The target is 30S ribosomal protein S8 from Desulfobacterales.

Target sequence: MAESRDDRLDVHVNIELTATALSTIVKNAKRIAGRDARGGYRIDTAGLVGQMVSVFLEKNGFEEFVKDPANYPELE

Starting antibody Fv, numbered sequentially along each chain: VH: EVQLVESGGGLVQPGGSLRLSCATSGFKFSYYGMSWVRQPPGKALEWLGFIWNIFEDETTEYSASVKGRFSISRDNSQSILYLQMNTLRAEDSATYYCARDLFLNPAFGYWGQGTSVTVSS VL: DIVMTQSPSSLAVSAGEKVTMSCKSSQSLVNRLSKNNLLAWYQQKPGQSPKLLIYWASTRYSGVPDRFTGSGSGTDFTLTINGVQAEDLAVYYCKQYLYPDTFGGGTKLELK

Structure prediction before any mutation:
Amino acid sequence: MAESRDDRLDVHVNIELTATALSTIVKNAKRIAGRDARGGYRIDTAGLVGQMVSVFLEKNGFEEFVKDPANYPELE
Amino acid sequence: EVQLVESGGGLVQPGGSLRLSCATSGFKFSYYGMSWVRQPPGKALEWLGFIWNIFEDETTEYSASVKGRFSISRDNSQSILYLQMNTLRAEDSATYYCARDLFLNPAFGYWGQGTSVTVSS
Amino acid sequence: DIVMTQSPSSLAVSAGEKVTMSCKSSQSLVNRLSKNNLLAWYQQKPGQSPKLLIYWASTRYSGVPDRFTGSGSGTDFTLTINGVQAEDLAVYYCKQYLYPDTFGGGTKLELK
């Protein structure tokens, strides 16, 4: 029986993004959302960034990444 | 420390114009969306409009009550937000606040002290 | 535009009591992409500018005491103050920010 992970934790941290990545997210979010019935564009950019990072971590092997001690910051 | 200081309020006749300024300091102004909110004496808060950060090409948004009469702009080199108010009416009399969003989130974490606008003959 | 209805318009309580106030929207405040509820709560003390308490319906802004709790989703939202203090005398506003942003009419909190 395969069951997906059901324990997800909301971790509140600061991360850095490049200005280019952020601008791309905003541009694509506007394209996807389009104009609403009121003629405006509104996105929840901060919320979307959080979701995209979570999806990226899950789909790109972050659980395996953290198992390897070589991927940790150097001590000093 | 983040600071927002409105100025330019005063007494103006109906049909007149007024430009409000919001001088800012203590943060990277161009990275934050900014809003104008007013409050008539003894009444509820009313959102007037929003101008996005540089990642959103500084797009503007307006409430229906002021669209076409008011115009929001920003000067990123001086870190100043503006509200141009045209065709003023008595019901535009209020305290006007500028507010800064949370980064990429139009919930207003910082507010100025307000500037008073009185429209009367 | 999305209409925000706050109730009650005012209430009076004794210090230390738990208070709740309601904010209802004429349509869902769930953002289509992020799925967050775009609802904020603001506090305005007499003679002062508003201050942010809660965003995303239930996320407490930095520095806000934990006696303030936001809850609800979709169209029905609640602000709870668990153990009201004298400095909590204010008008409380909800605001939706889906676009165009609209405030509720406010709930005035008075101490007996």

All structures and statements about binding here come from computational prediction, not measurement.

The first step combines VH Ile54→Val + VH Phe103→Val + VL Asn31→Ser, and predicted binding is weaker. In the parent sequence, Ile54 (CDR-H2) has no stable contact, Phe103 (CDR-H3) grazes target Leu22 and Ala46, and Asn31 (CDR-L1) rests against target Asp44. All three side chains shrink, which may loosen the fit, but the mutant cannot be placed reliably and no single mutation can be blamed.

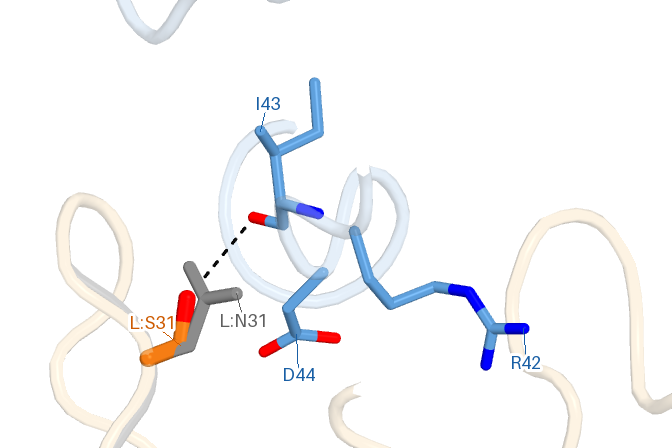
VL Asn31→Ser near target Arg42, Ile43 and Asp44, with the old side chain gray, the new one orange and target residues blue. Only one of the repeated predictions is pictured each time, with dashes for its possible hydrogen bonds; the text counts only contacts that most of the models share.

VL Leu98→Tyr, in CDR-L3, leaves computed binding about the same. Leucine brushes target Arg38 and Arg42, whereas tyrosine brushes only Arg42, and neighbouring VL Tyr99 picks up Arg38. The ring finds little to do, and leucine stays.

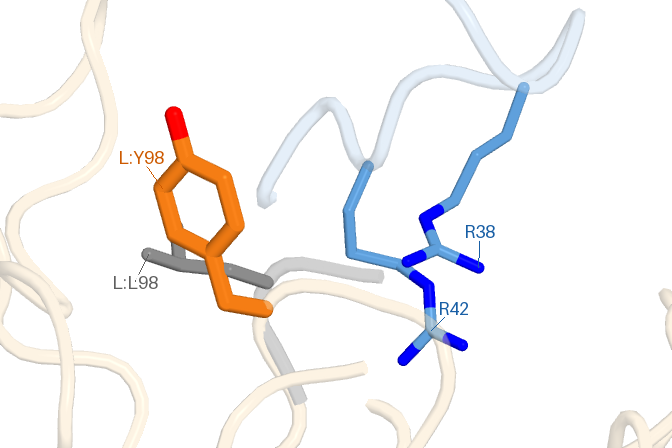
VL Leu98→Tyr beside target Arg38 and Arg42.

With VL Gln27→Tyr + VL Ser34→Tyr + VL Leu98→Trp, computed binding goes down sharply. Gln27 (CDR-L1) and Leu98 have only marginal contacts, but Ser34 (CDR-L1) hydrogen-bonds to target Asp44, lies against Gly47 and bonds through its backbone to Gln51. A tyrosine may be too large for that space, although the three mutations are not separated and no dependable pose emerges.

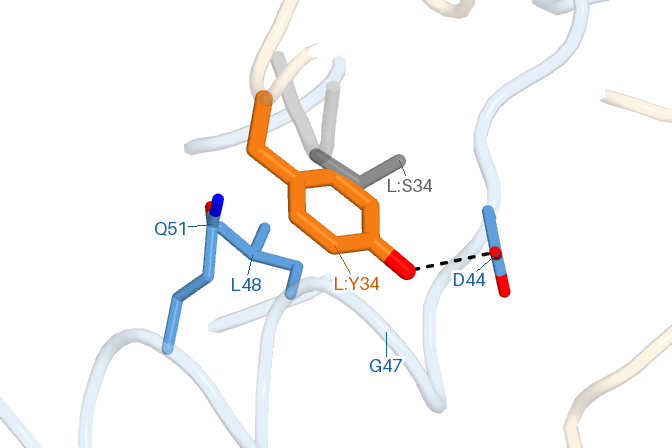
VL Ser34→Tyr among target Asp44, Gly47, Leu48 and Gln51.

Predicted binding is weaker for VH Leu104→Ile + VL Tyr97→Asn + VL Leu98→Gln. In the parent, Leu104 (CDR-H3) nestles against target Leu22, Thr45 and Ala46, with a backbone hydrogen bond to Ala46, while Tyr97 (CDR-L3) makes a backbone hydrogen bond to target Arg42. Isoleucine branches closer to the main chain and could disturb the fit at 104, but the mutant's position is too uncertain to tell.

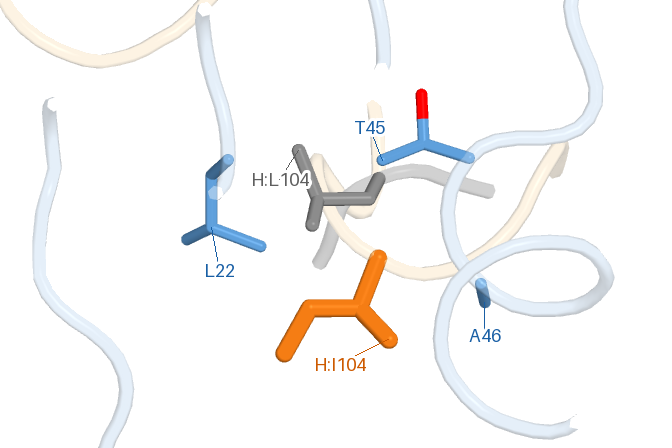
VH Leu104→Ile with target Leu22, Thr45 and Ala46.

VH Phe55→Gly + VH Glu56→Asp + VL Lys35→Arg makes predicted binding weaker. The parent's CDR-H2 meets a target helix, Phe55 covering Ala19 and Leu22, and Glu56 contacting Val26 and forming a salt bridge with Lys30. VL Lys35 (CDR-L1) only skims target Gln51. Removing the ring and shortening the acid plausibly cost contact, though there is no trustworthy model to confirm it.

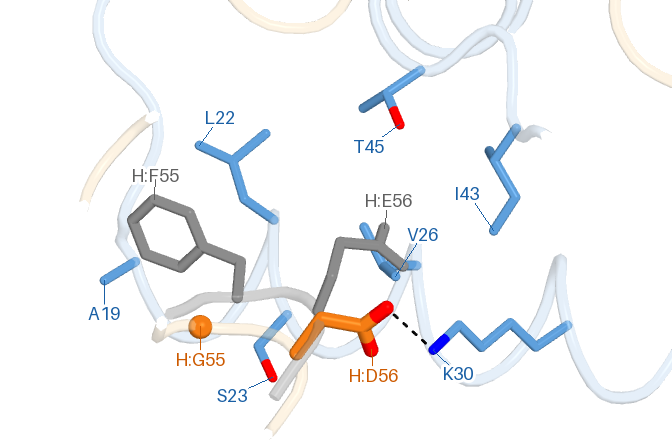
VH Phe55→Gly and VH Glu56→Asp facing target Ala19, Leu22, Val26 and Lys30.

After VL Tyr99→His, in CDR-L3, computed binding is essentially unchanged. Tyrosine lies against target Gly40 and Arg42, while the smaller histidine makes only light contact with Gly40 and Tyr41. VL Pro100 now meets Gly40, perhaps compensating. Tyrosine is retained.

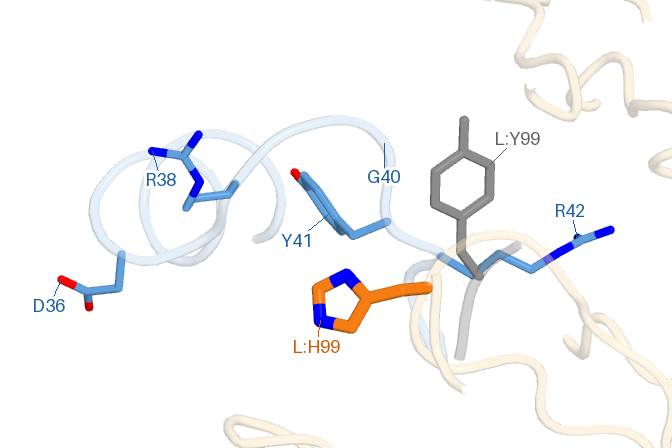
VL Tyr99→His near target Gly40, Tyr41 and Arg42.

VL Leu33→Ile, in CDR-L1, has little effect on predicted binding. The side chain keeps its contact with target Leu48 and trades Ala29 for Ile43. This nonpolar patch seems to accept either isomer, and the parent sequence stands.

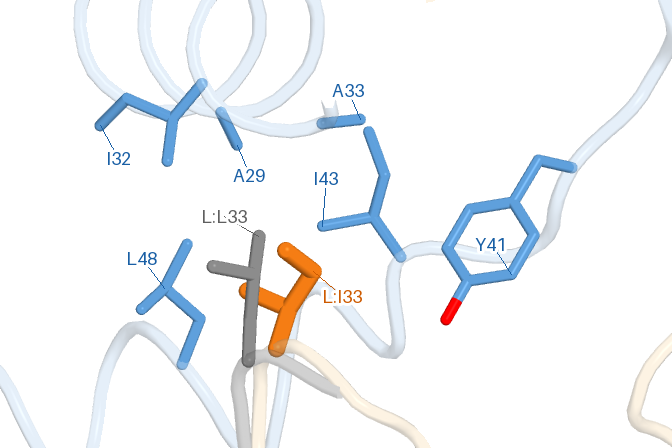
VL Leu33→Ile among target Ala29, Ile43 and Leu48.

The next step is VH Phe103→Tyr + VL Ser34→Val + VL Asp101→Asn, for which predicted binding is much weaker. Valine lacks the hydroxyl that Ser34 offers target Asp44, and asparagine lacks the charge with which VL Asp101 (CDR-L3) pairs with target Arg42. Either loss could matter, as could the hydroxyl added at the lightly engaged VH 103. The modelling settles on no clear arrangement.

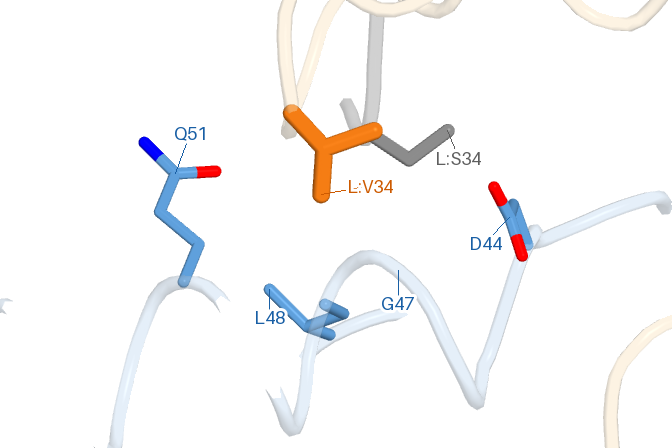
VL Ser34→Val with target Asp44, Gly47, Leu48 and Gln51.

Computed binding goes down with VL Tyr97→Arg alone. The parent's hydrogen bond from this position to target Arg42 uses the backbone, so that contact does not explain the result, and the mutant has no reliable pose. The ring may support the loop's shape, or the new positive charge may be unwelcome near Arg42.

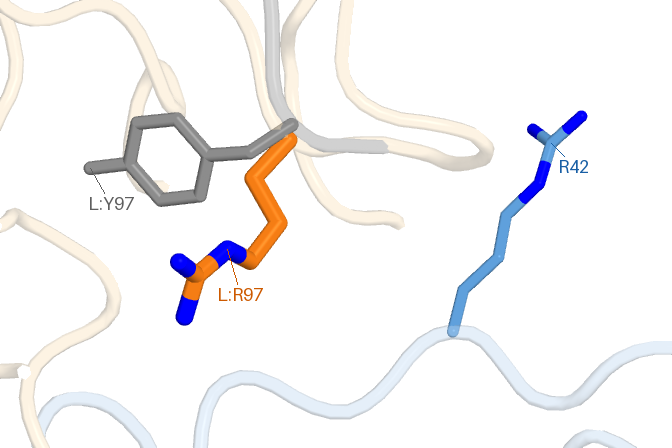
VL Tyr97→Arg beside target Arg42.

VL Pro100→Asn, in CDR-L3, gives stronger predicted binding. Proline has no lasting contact, whereas asparagine forms a main-chain hydrogen bond with the backbone of target Gly40. Replacing proline frees a backbone NH and relaxes the loop, which may permit this pairing. The surroundings rearrange too: VH Phe50 replaces VH Trp52 against target Arg42, framework VH Glu61 gives up its Arg42 salt bridge to lie against Gly39 and Gly40, and the VL Tyr97 hydrogen bond disappears. This design becomes the parent sequence.

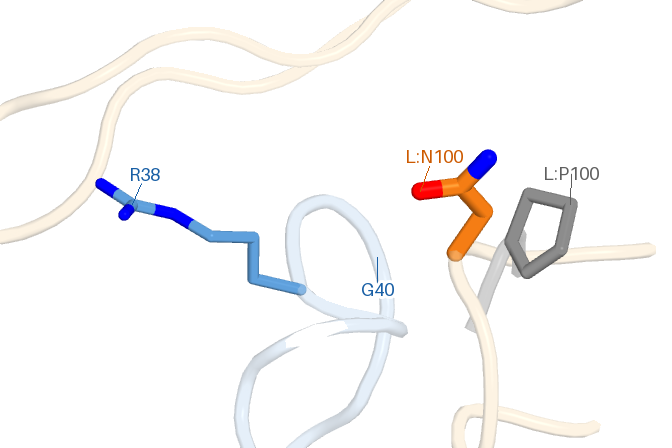
VL Pro100→Asn near target Arg38 and Gly40.

For VH Asp57→Trp + VL Leu33→Ser + VL Tyr99→Leu, computed binding goes down. Position 57 (CDR-H2) exchanges a glancing contact with target Lys30 for packing against Lys27, and Leu99 preserves the contacts that tyrosine now has with target Gly40 and Tyr41. Ser33, however, only grazes target Leu48 and Gln51, where leucine fitted against Ala29 and Leu48. That lost hydrophobic contact is a plausible cause, though it is not isolated.

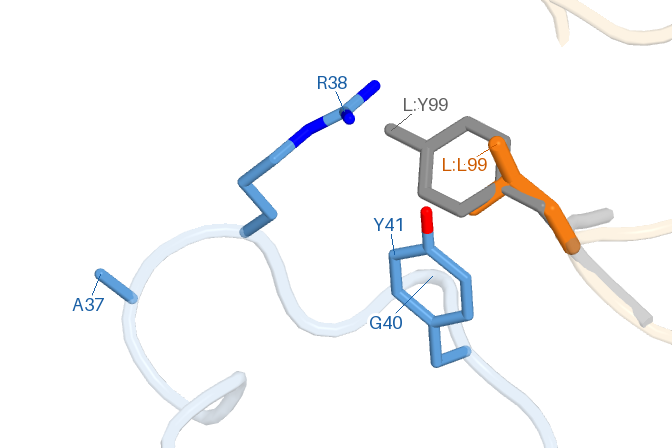
VL Tyr99→Leu beside target Gly40 and Tyr41.

VL Asn31→Asp leaves predicted binding roughly level. The asparagine's hydrogen bond to the backbone of target Arg42 gives way to faint contacts with Arg42 and Asp44. Meanwhile VH Asp101 (CDR-H3) gains a salt bridge to Arg42 and VL Trp56 (CDR-L2) closes against Asp44, possibly offsetting the loss. The mutation is not kept at this step.

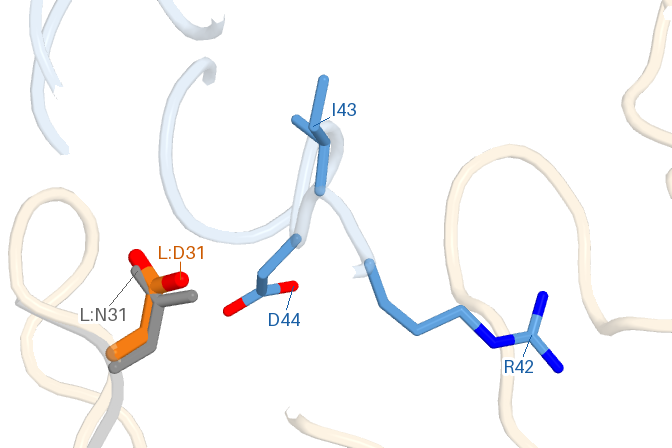
VL Asn31→Asp near target Arg42, Ile43 and Asp44.

With VL Ser34→Thr, computed binding goes up. Threonine keeps the hydrogen bonds to target Asp44 and Gln51 and the contact with Gly47, while adding packing against Leu48 and Gln51. Its methyl group appears to fill spare room without sacrificing the hydroxyl. Elsewhere, VH Phe103 settles against target Leu22, and the backbones of VL Tyr97 and Asn100 bond to Arg42. Thr34 is carried forward.

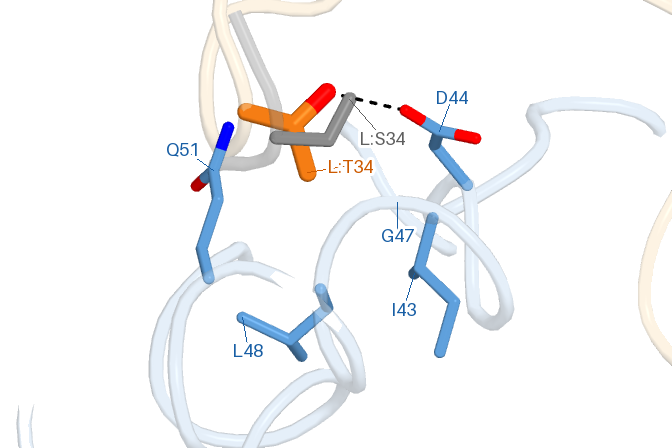
VL Ser34→Thr among target Asp44, Gly47, Leu48 and Gln51.

Predicted binding is far weaker after VL Thr34→Val. Valine has nearly the same shape and retains the contacts with target Gly47 and Leu48 and the backbone bond to Gln51, but it cannot hydrogen-bond to Asp44. A salt bridge from VL Arg32 to target Asp36 also goes, as does the VH Phe103 contact with Leu22. The comparison strongly suggests that the hydroxyl is what matters, consistent with the earlier decline involving Val34.

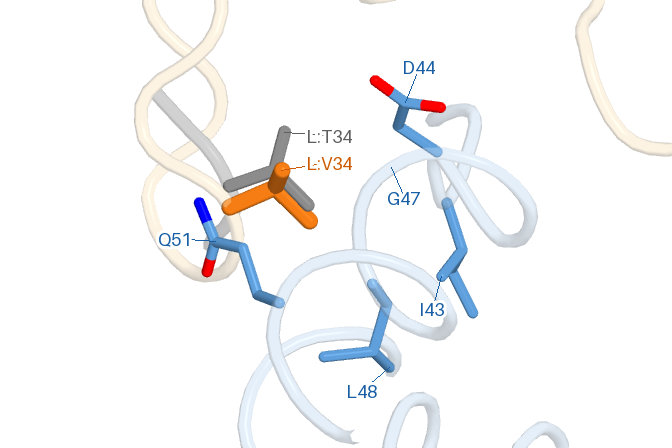
VL Thr34→Val with target Asp44, Gly47, Leu48 and Gln51.

VL Tyr99→Phe makes no appreciable difference to computed binding. Both rings lie against target Gly40 and Tyr41, so this hydroxyl appears dispensable. The parent keeps tyrosine.

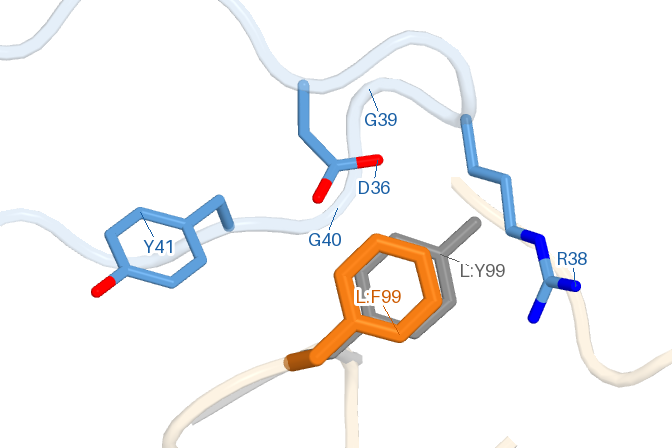
VL Tyr99→Phe beside target Gly40 and Tyr41.

Combining VH Trp52→Arg + VL Asn31→Asp + VL Leu98→Arg makes predicted binding stronger. In CDR-H2, a tryptophan that only skirted target Arg42 becomes an arginine that hydrogen-bonds to the backbone of Gly39 and Tyr41. Arg98 keeps leucine's backbone pairing with Arg42 and adds a salt bridge to target Asp36. Asp31 loses the asparagine's hydrogen bond and brings a like charge close to target Asp44. Since it was neutral when tried alone, the arginines are the likelier source of the gain, though their shares are unknown. All three mutations enter the parent sequence.

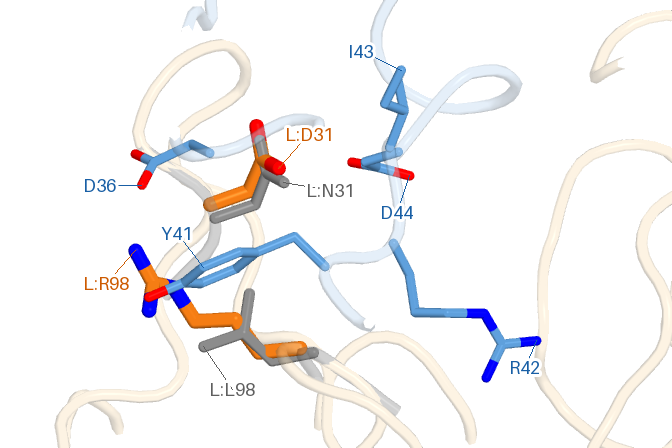
VL Leu98→Arg and VL Asn31→Asp with target Asp36, Arg42 and Asp44.

Computed binding goes down on making VL Arg98→Asp. The backbone pairing with target Arg42 survives, but the salt bridge to Asp36 is lost, and VL Arg32 loses its own bridge to that residue. An acid here probably repels Asp36 where arginine attracts it, so arginine is retained.

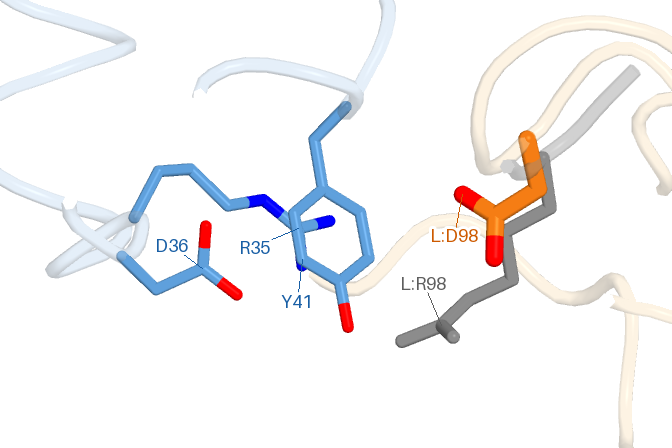
VL Arg98→Asp near target Arg35, Asp36 and Tyr41.

The best design carries VH Trp52→Arg + VL Asn31→Asp + VL Ser34→Thr + VL Leu98→Arg + VL Pro100→Asn. Its predicted binding is far stronger than that of the starting Fv, and its interface is modelled with moderate confidence.

Final sequence: VH: EVQLVESGGGLVQPGGSLRLSCATSGFKFSYYGMSWVRQPPGKALEWLGFIRNIFEDETTEYSASVKGRFSISRDNSQSILYLQMNTLRAEDSATYYCARDLFLNPAFGYWGQGTSVTVSS VL: DIVMTQSPSSLAVSAGEKVTMSCKSSQSLVDRLTKNNLLAWYQQKPGQSPKLLIYWASTRYSGVPDRFTGSGSGTDFTLTINGVQAEDLAVYYCKQYRYNDTFGGGTKLELK

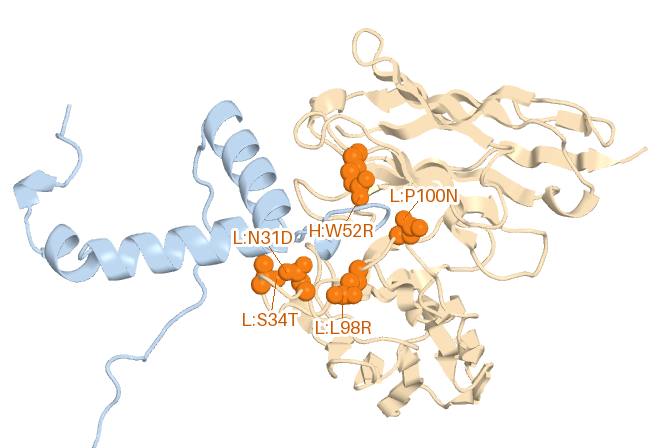
The final complex, with the target pale blue, the binder pale orange and side chains that differ from the start shown as orange spheres.

Against this target, the predictions favor hydrogen-bond donors around Asp44, supplied by VL Thr34, Asn36 and Trp56. VL 34 has the clearest requirement, a small side chain with a hydroxyl, with threonine preferred to serine. Along the target's Gly39 to Arg42 loop, they favor bonds to the backbone, made by VH Arg52, VL Arg98 and VL Asn100 in place of proline. Charges are complementary in the best model, with VL Arg32 and Arg98 at target Asp36, and Asp101 of both VH and VL at target Arg42.

Nonpolar side chains cover the target's helices: VH Phe55, Phe103 and Leu104 around Leu22, and leucine or isoleucine at VL 33 near Ala29 and Leu48. Apart from that isomer swap, these positions were changed only in combinations, so their individual importance is less certain. VL 99 tolerates tyrosine, phenylalanine or histidine. The predictions argue against valine at VL 34, arginine at VL 97 and aspartate at VL 98 and, more tentatively, against a bulky ring at VL 34 or stripping the hydrophobic side chains from VH 55 and VL 33.